A phenylalanine on the target's last helix stood at the centre of the site, where it met side chains from the second and fourth helices of an 89-residue minibinder. The target was a PqqD family protein from Thermoplasmata, possibly a single domain of it. All structures and binding outcomes described here were computed, and none was measured experimentally.

Target sequence: MRVKSEKKGFKLEIDKNAKPIRTAEWYEEEGLIRLKVIKFEGRLGKWLCNTLNKPNHIIVNLDEMGSFIWKRCDGKTTIGEILDELKESMGERFEKEGMEPRSFFFLHMLRNQGFIVWREEE

Starting binder: QSPDEIARAAGYEVLNLNFDLAWELYQRFLDMVARYQEEAEAKGLDPEERHELLMKRFAEFVEKEAKTKYADYVALPRSFMLDQLAQLQ

The predicted pose of the binder on its target:
């Protein structure tokens, strides 16, 4: 199922039956998710980091909402189910704060950055 | 000492992906696109002129937001925003 998420000229569509799966390295600290993203790939990048005594990755901190969604990107939970769980958690605030289009944006952004993947159904 | 302070002291770059601020920046990006579309139509621009104007307005948007509370978020969603702009072409 495709759901229109934008009103101002772009259509941000998402298949609610898709099952997003995490592909970035991550860990959890104090209930929040931290992503470890490689800065420089290959031997030259590794040499440069060693020579400068710098790590070869960056840390991307997710906030509470991002962490909630990220934890459910397990390859087994559909996007629709993730939204249902969020709606149950937020109650009336889910609709009032427009959480569906905001969650679609967040998922598309994660996918575009290569942090998650999914296959779309027809 | 927070985990962020520990990581930065060790030389890591740390970026915070705040769900609300990323969405707010995206809304400001959509506003920029809407203003671009109005300007291009009003001036009767051809496709090449529209492309040039759009890239100019997007570069200005990125430069402007890099000086606001959204600075940390411009780098992460930038490729996403560029993919969105490509759909206009």
């Amino acid at each position: 199922m495709r759901v229109k998420s934008e009103k101002k000229g772009f259509k941000l569509e998402i298949d609610k039956n898709a099952k997003p799966i995490r592909t970035a390295e991550w860990y959890e600290e104090e209930g929040l998710i931290r992503l470890k993203v490689i800065k420089f790939e290959g031997r030259l990048g590794k040499w440069l980091c060693n020579t400068l005594n710098k790590p070869n990755h960056i840390i991307v901190n997710l906030d509470e909402m991002g962490s909630f969604i990220w934890k459910r990107c397990d390859g087994k939970t559909t996007i629709g189910e993730i939204l249902d769980e969020l709606k149950e958690s937020m109650g009336e605030r889910f609709e009032k704060e427009g959480m569906e289009p905001r969650s679609f944006f967040f998922l598309h952004m994660l996918r575009n950055q290569g942090f998650i993947v999914w296959r779309e159904e027809e | 000492q927070s985990p962020d302070e520990i990581a930065r002291a060790a030389g890591y770059e740390v970026l915070n992906l705040n769900f609300d601020l990323a969405w707010e920046l995206y809304q400001r990006f959509l506003d920029m696109v809407a203003r671009y579309q109005e300007e291009a139509e009003a001036k009767g621009l051809d496709p090449e002129e529209r492309h040039e104007l759009l890239m100019k307005r997007f570069a200005e948007f990125v430069e402007k937001e890099a000086k606001t509370k959204y600075a940390d978020y411009v780098a992460l969603p930038r490729s996403f925003m560029l993919d969105q702009l490509a759909q206009l072409q």

That residue was target Phe105. Nearby, a short binder strand paired with the target strand running from Ile59 to Asn61, and binder Phe19 lay among target residues including Met65, Ile69, Met99 and Phe106. Each step was made on the running best and compared with it.

## Step 1: D4S and G11Y

Binder Asp4, in the first helix, hydrogen-bonded to target Asn61, and the loop residue Gly11 grazed target Pro55. Together, D4S and G11Y were predicted to be neutral for binding and were not kept. Ser4 lost the hydrogen bond, while Tyr11 lay against target Leu52 and Lys54. Neighbouring contacts also rearranged, so gains and losses may have cancelled.

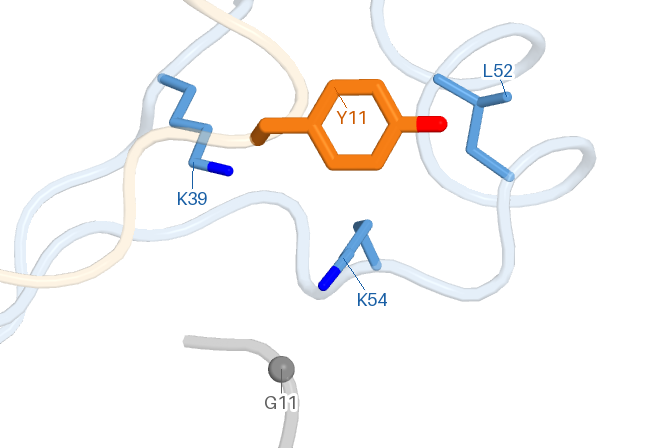
G11Y near target Lys39, Leu52 and Lys54, with the old binder laid onto the new pose (old side chain gray, new one orange, target residues blue). The close-ups each come from a single predicted structure, whose polar contacts are dashed; the text goes by what most predictions agree on, which may be fewer bonds.

## Step 2: P3Y and H51R

Binder Pro3 rested against target Glu29, whereas His51, in the third helix, had no lasting contact. P3Y and H51R left the predicted grip as it was. Tyr3 added a hydrogen bond to target Tyr27 and reached Arg34 and Ile59, while Arg51 stayed clear of the target. The pair was dropped.

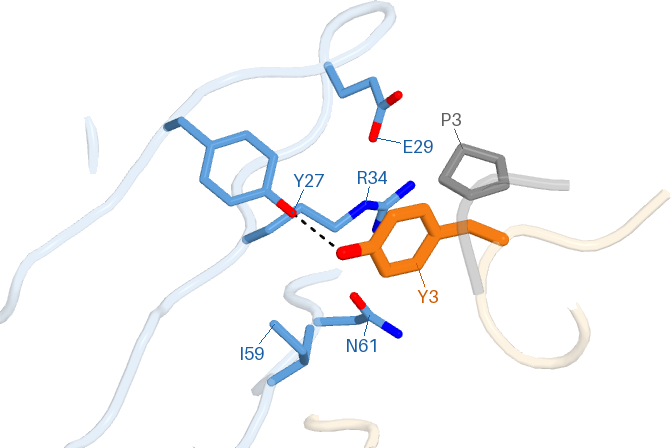
P3Y with target Tyr27, Glu29, Arg34 and Ile59.

## Step 3: E13P and L17K

Both positions lay in the binder strand. Glu13 touched target Ile58 and paired backbones with Ile59; Leu17 paired with target Asn61 and nestled against Leu62, Phe106 and Met109. With E13P and L17K in place, predicted engagement was far worse, and the pair was rejected. The binder shifted. Pro13 kept a backbone bond, but Lys17 touched only target Val60. A charge at a hydrophobic patch was a plausible cause, although this step could not separate the substitutions.

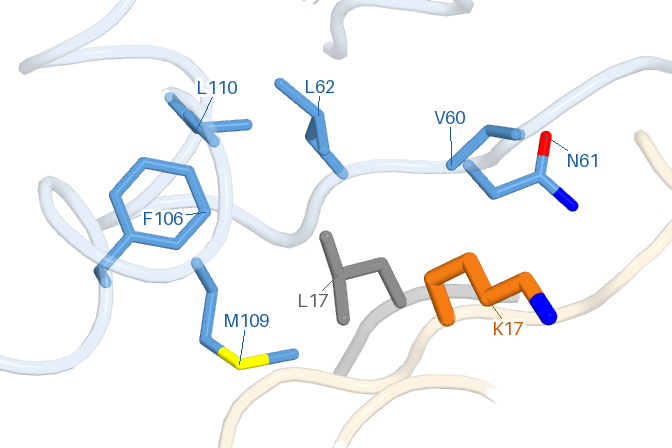
L17K with target Val60, Leu62, Phe106 and Met109.

## Step 4: L15I

Binder Leu15, in mid-strand, lay against target Ile58 and made backbone hydrogen bonds to Ile59 and Asn61. L15I brought no change in predicted binding and was not kept. Isoleucine, similar in size and well suited to strands, preserved all these contacts.

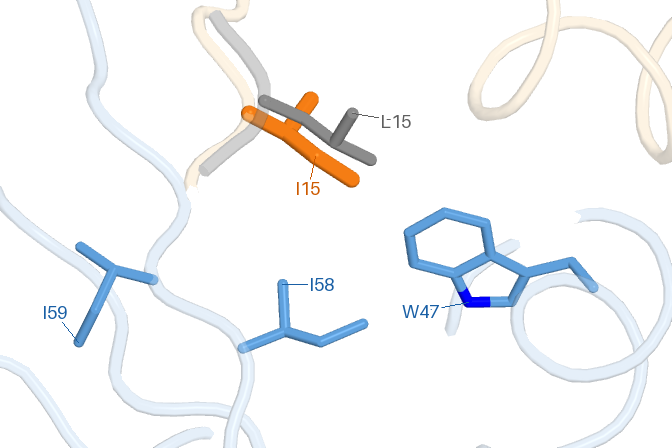
L15I with target Trp47, Ile58 and Ile59.

## Step 5: E41D

Binder Glu41, in the second helix, made no persistent contact with the target. E41D was predicted to be neutral and was set aside. The shorter acid likewise stayed outside the interface.

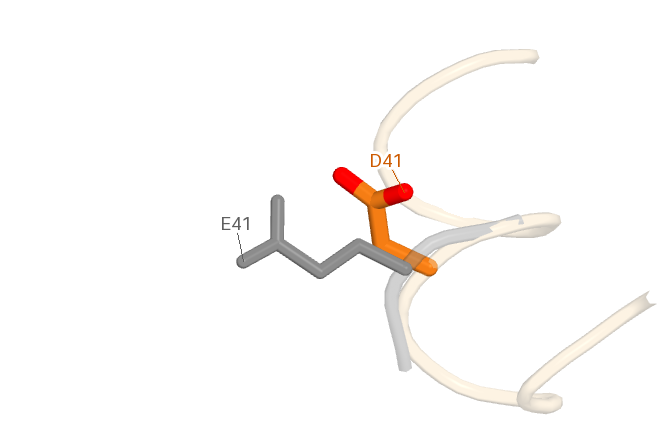
E41D, with no target residue near enough to draw.

## Step 6: L15F

L15F placed a ring where binder Leu15 met target Ile58. The modelled grip was unchanged, and leucine stayed. Phe15 kept the same contacts, while binder Asp4 gained a salt bridge to target Arg34. The position appeared to contribute through its backbone while accepting varied hydrophobic shapes.

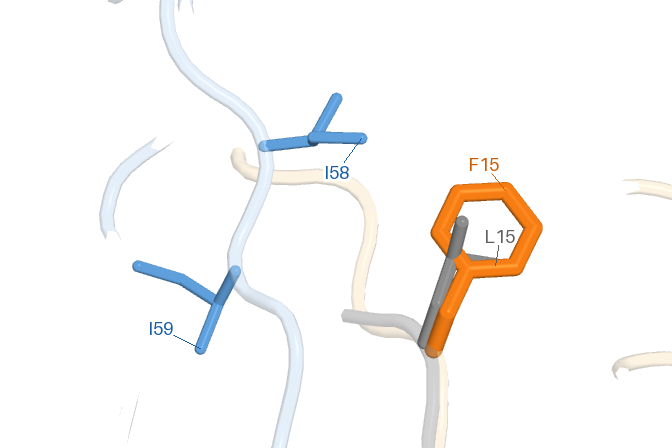
L15F with target Ile58 and Ile59.

## Step 7: Y26F

Binder Tyr26, in the second helix, leaned on target Phe105. With Y26F, the target was predicted to be engaged as well as by the running best, which was retained. Phe26 touched both Phe105 and Leu12 of the target, suggesting that the hydroxyl was dispensable.

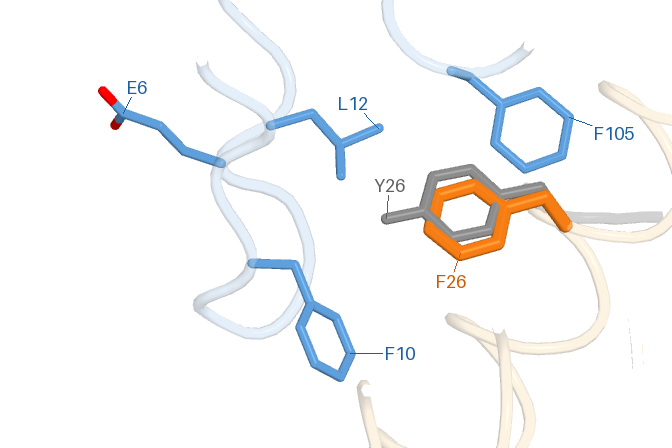
Y26F with target Phe10, Leu12 and Phe105.

## Step 8: L17K

L17K was made alone, replacing the binder leucine that faced target Leu62, Phe106 and Met109. The outcome was a steep decline in predicted binding, and the variant was discarded. It could not be placed reliably on the target, so no new contacts could be assigned. Lysine alone was thus enough for a loss like that of step 3, probably because burying its charge among nonpolar side chains was costly.

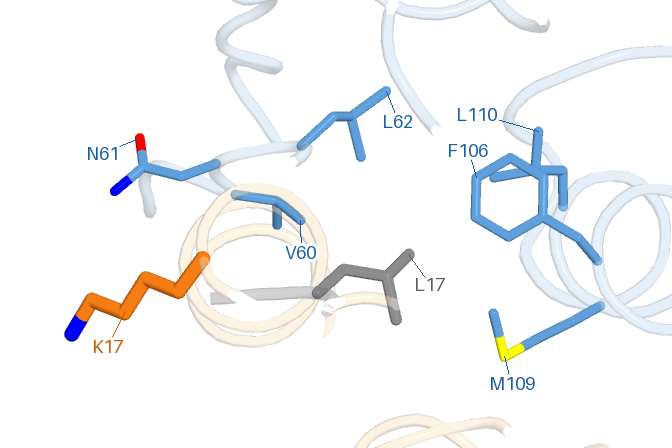
L17K near target Leu62, Phe106 and Met109, with the variant laid onto the earlier design's pose.

## Step 9: P77A

Binder Pro77, in the fourth helix, only brushed target Met109. P77A was predicted to benefit binding and became the running best. Ala77 settled against Met109 and binder Leu76 reached target Phe115, although binder Ser79 lost its hydrogen bond to Gln113. Proline constrains the backbone and lacks an amide hydrogen, so removing it may have let the helix seat more closely.

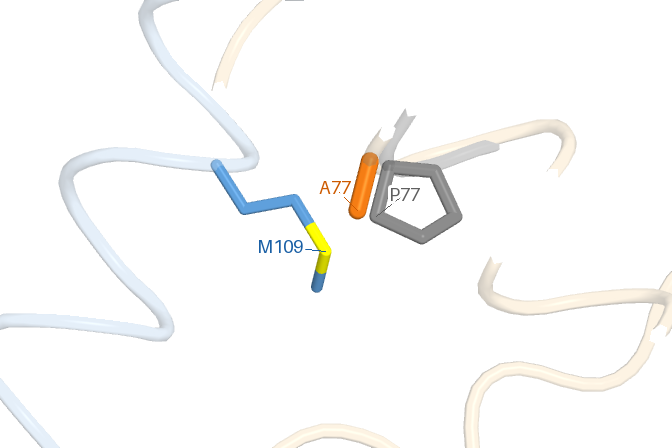
P77A with target Met109.

## Step 10: F80A

Binder Phe80, in the same helix, contacted target Leu12, Phe105, His108 and Asn112. F80A loosened the predicted grip and was rejected. Ala80 touched only Asn112, and the hydrogen bonds from binder positions 79 and 80 to that residue disappeared. A methyl group was probably too small to fill the space.

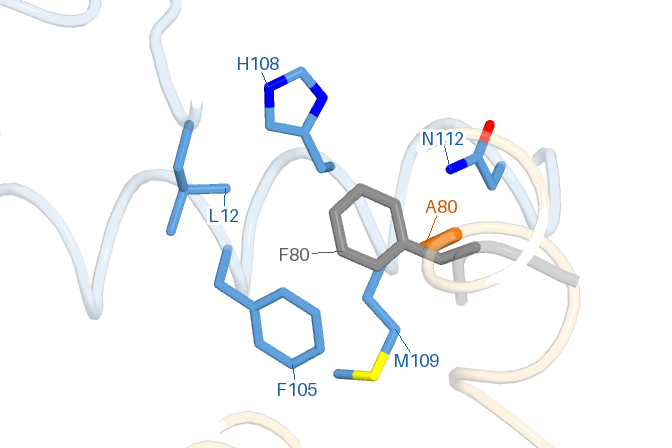
F80A with target Leu12, Phe105, His108 and Asn112.

## Step 11: D4H

D4H replaced the binder aspartate that hydrogen-bonded to target Asn61. The variant was predicted to engage the target as well as the running best and was not adopted. His4 formed no lasting contact, which, as in step 1, suggested that the bond contributed little.

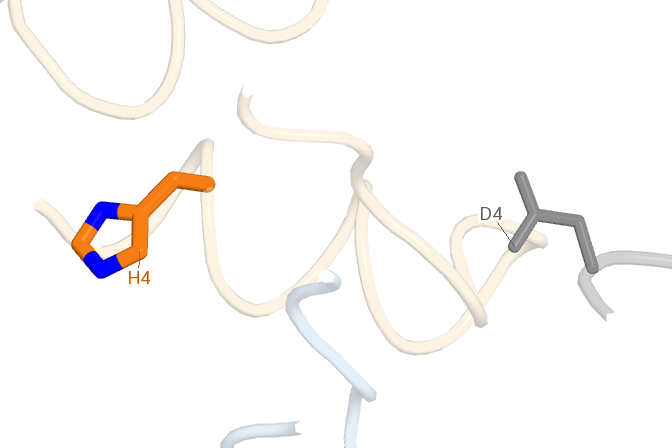
D4H, with the old binder laid onto the new pose and no target residue near enough to draw.

## Step 12: Y26I

In the running best, binder Tyr26 lay against target Leu12 and Phe105. Y26I brought a decline in predicted binding, so tyrosine stayed. Ile26 kept Phe105 but traded Leu12 for target Phe10, and binder Ala77 and Leu88 lost their contacts with Met109 and Phe10, respectively. Since phenylalanine had been tolerated, a flat ring probably fitted better than a branched aliphatic chain.

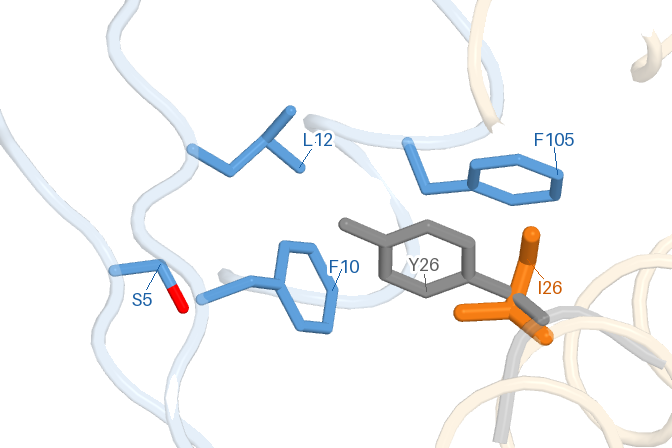
Y26I with target Phe10, Leu12 and Phe105.

## Step 13: A75E

Binder Ala75, in the fourth helix, skimmed target Gln113. A75E was predicted to be neutral and was not carried forward. Glu75 made the same glancing contact, its charge presumably remaining in solvent.

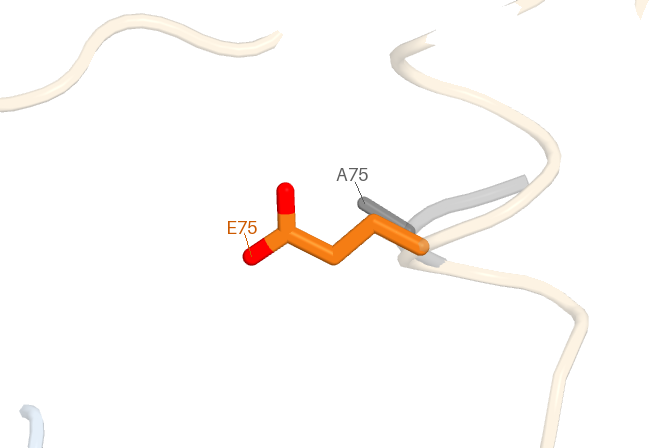
A75E, with no target residue near enough to draw.

## Step 14: L17F

L17F enlarged the binder side chain facing target Leu62, Phe106 and Met109. The predicted grip tightened, and this variant became the running best. Phe17 kept those contacts and the backbone bond to target Asn61, and added another to Asp63, while binder Leu76 lost Phe115. The ring probably filled the hydrophobic patch more fully and steadied the end of the strand.

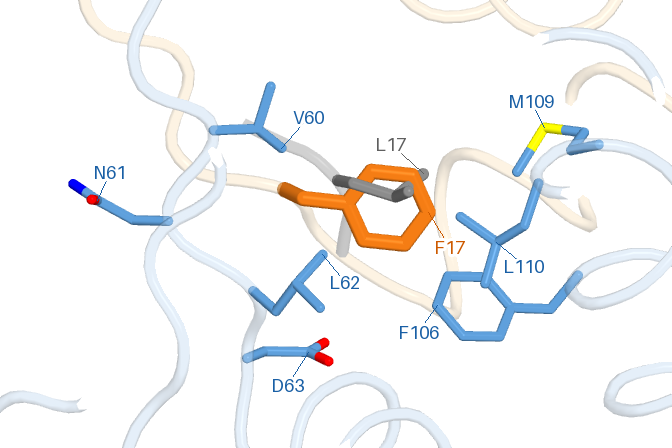
L17F with target Asn61, Leu62, Asp63, Phe106 and Met109.

## Step 15: Y12E

Binder Tyr12, in the loop before the strand, hydrogen-bonded to target Lys36 and touched His57 and Ile59. With Y12E, predicted engagement matched the running best, which was retained. Glu12 instead met target Pro55 and hydrogen-bonded to His57, apparently an even exchange.

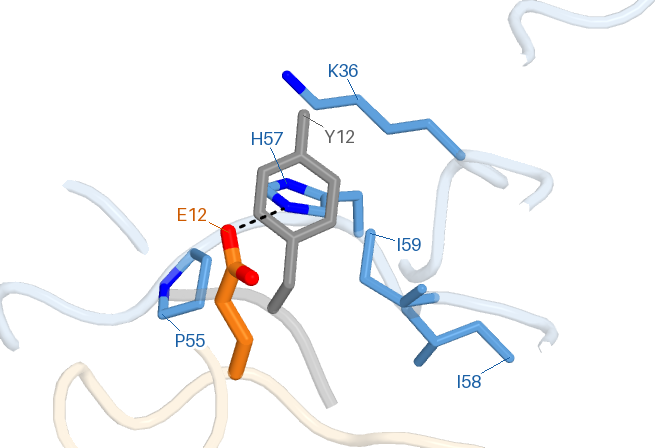
Y12E with target Lys36, Pro55, His57 and Ile59.

## Step 16: Q27D and F80L

Binder Gln27, in the second helix, had no regular target partner, while Phe80 contacted target Leu12, Phe105, His108 and Asn112. Q27D and F80L together made no difference to predicted binding and were dropped. Asp27 formed salt bridges with target Lys4 and Lys7, and Leu80 kept the phenylalanine's contacts except Leu12. Leucine may have supplied the bulk that alanine lacked, or the salt bridges may have masked a loss.

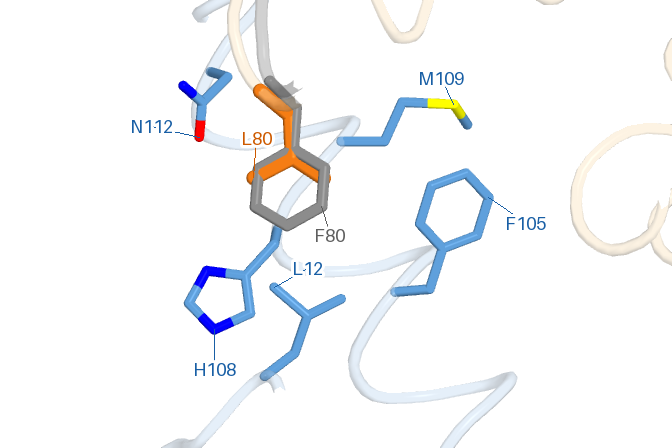
F80L with target Leu12, Phe105, His108 and Asn112.

## Step 17: N18D

Binder Asn18, linking the strand to the second helix, grazed target Asp63. N18D was predicted to be neutral and was not kept. Asp18 sat close to the like charge of Asp63, without evident net cost.

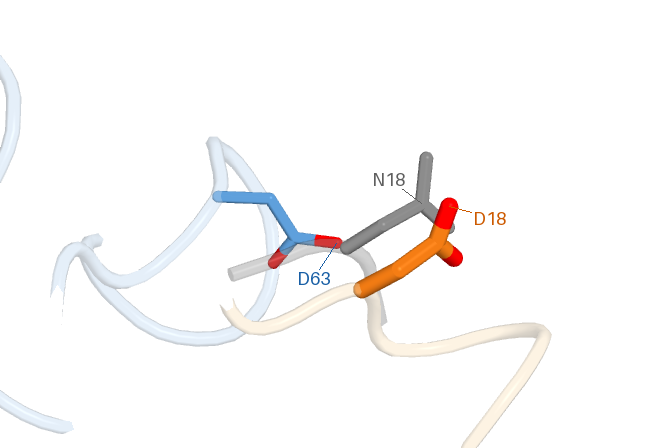
N18D with target Asp63.

## Step 18: N18L

N18L put a nonpolar side chain at the same binder position beside target Asp63. The predicted grip was greatly loosened, and asparagine stayed. Leu18 pressed against Asp63, binder Phe17 lost its backbone bond to that residue, and binder Leu15 and Phe80 lost target Val60 and Leu12, respectively. Asparagine and aspartate can both cap a helix or support a tight turn, so leucine may have disturbed this junction. The contacts alone did not explain so large a loss.

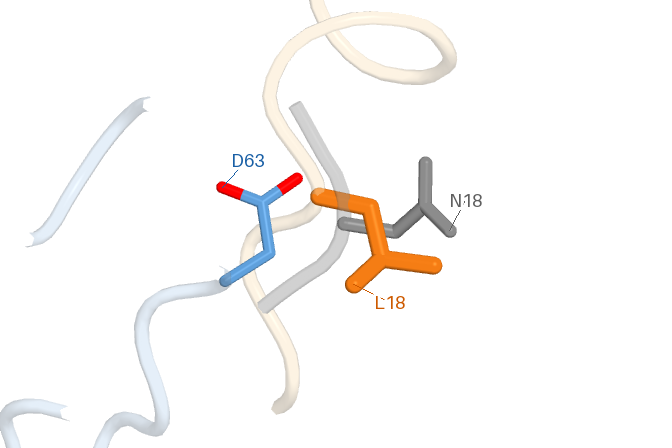
N18L with target Asp63.

## Step 19: F17Y and S79G

Binder Phe17 faced target Leu62, Phe106 and Met109, while Ser79, in the fourth helix, hydrogen-bonded to the backbone of target Asn112. With F17Y and S79G, the target was predicted to be engaged better than by the running best, and both were kept. Tyr17 retained its backbone bonds, Phe106 and Met109, but lost Leu62, and Gly79 merely brushed Asn112. Binder Phe19 gained target Gly66, while Leu15 and Ala77 lost Val60 and Met109, respectively. These contacts did not explain the gain, and neither substitution could be credited alone.

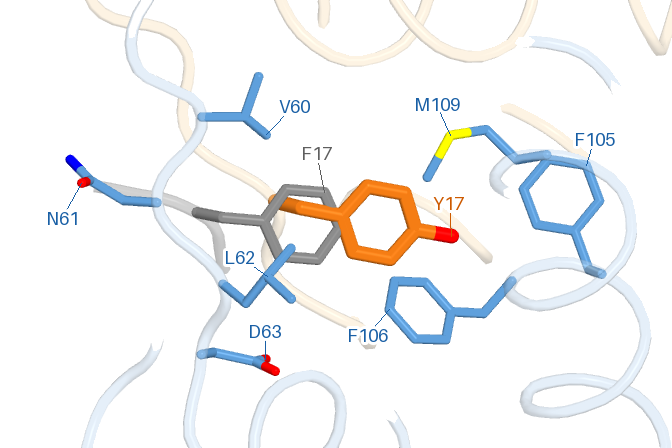
F17Y with target Asn61, Leu62, Asp63, Phe106 and Met109.

## What the predictions favored

The best design overall came from step 19 and differed from the start by L17Y, P77A and S79G. It was predicted to bind far better than the starting binder, with a confidently modelled interface.

Final binder: QSPDEIARAAGYEVLNYNFDLAWELYQRFLDMVARYQEEAEAKGLDPEERHELLMKRFAEFVEKEAKTKYADYVALARGFMLDQLAQLQ

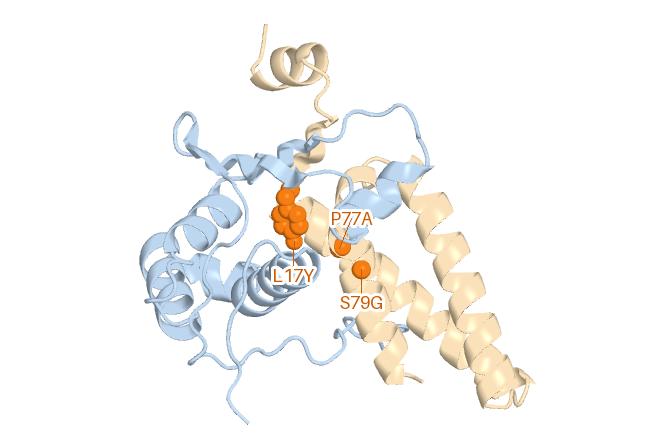
The final complex, with the target pale blue, the binder pale orange and the side chains that differ from the start as orange spheres.

The predictions favored a binder strand paired along target His57 to Asp63, with a hydrophobic residue at binder position 15, an aromatic one at 17 against target Phe106 and Met109, and asparagine or aspartate at 18. Around target Phe105, they favored a ring at binder position 26, a bulky hydrophobic side chain at 80, and alanine over proline at 77.

Other modelled contacts were never tested by substitution: binder Phe19 in its largely hydrophobic pocket, Asp20 paired with target Arg102, Trp23 against target Phe105, and the binder residues surrounding target Phe10. Variants that added peripheral hydrogen bonds or salt bridges brought no net predicted gain. The choices to avoid, according to the predictions, were above all lysine at binder position 17 and leucine at 18, followed by isoleucine at 26 and alanine at 80.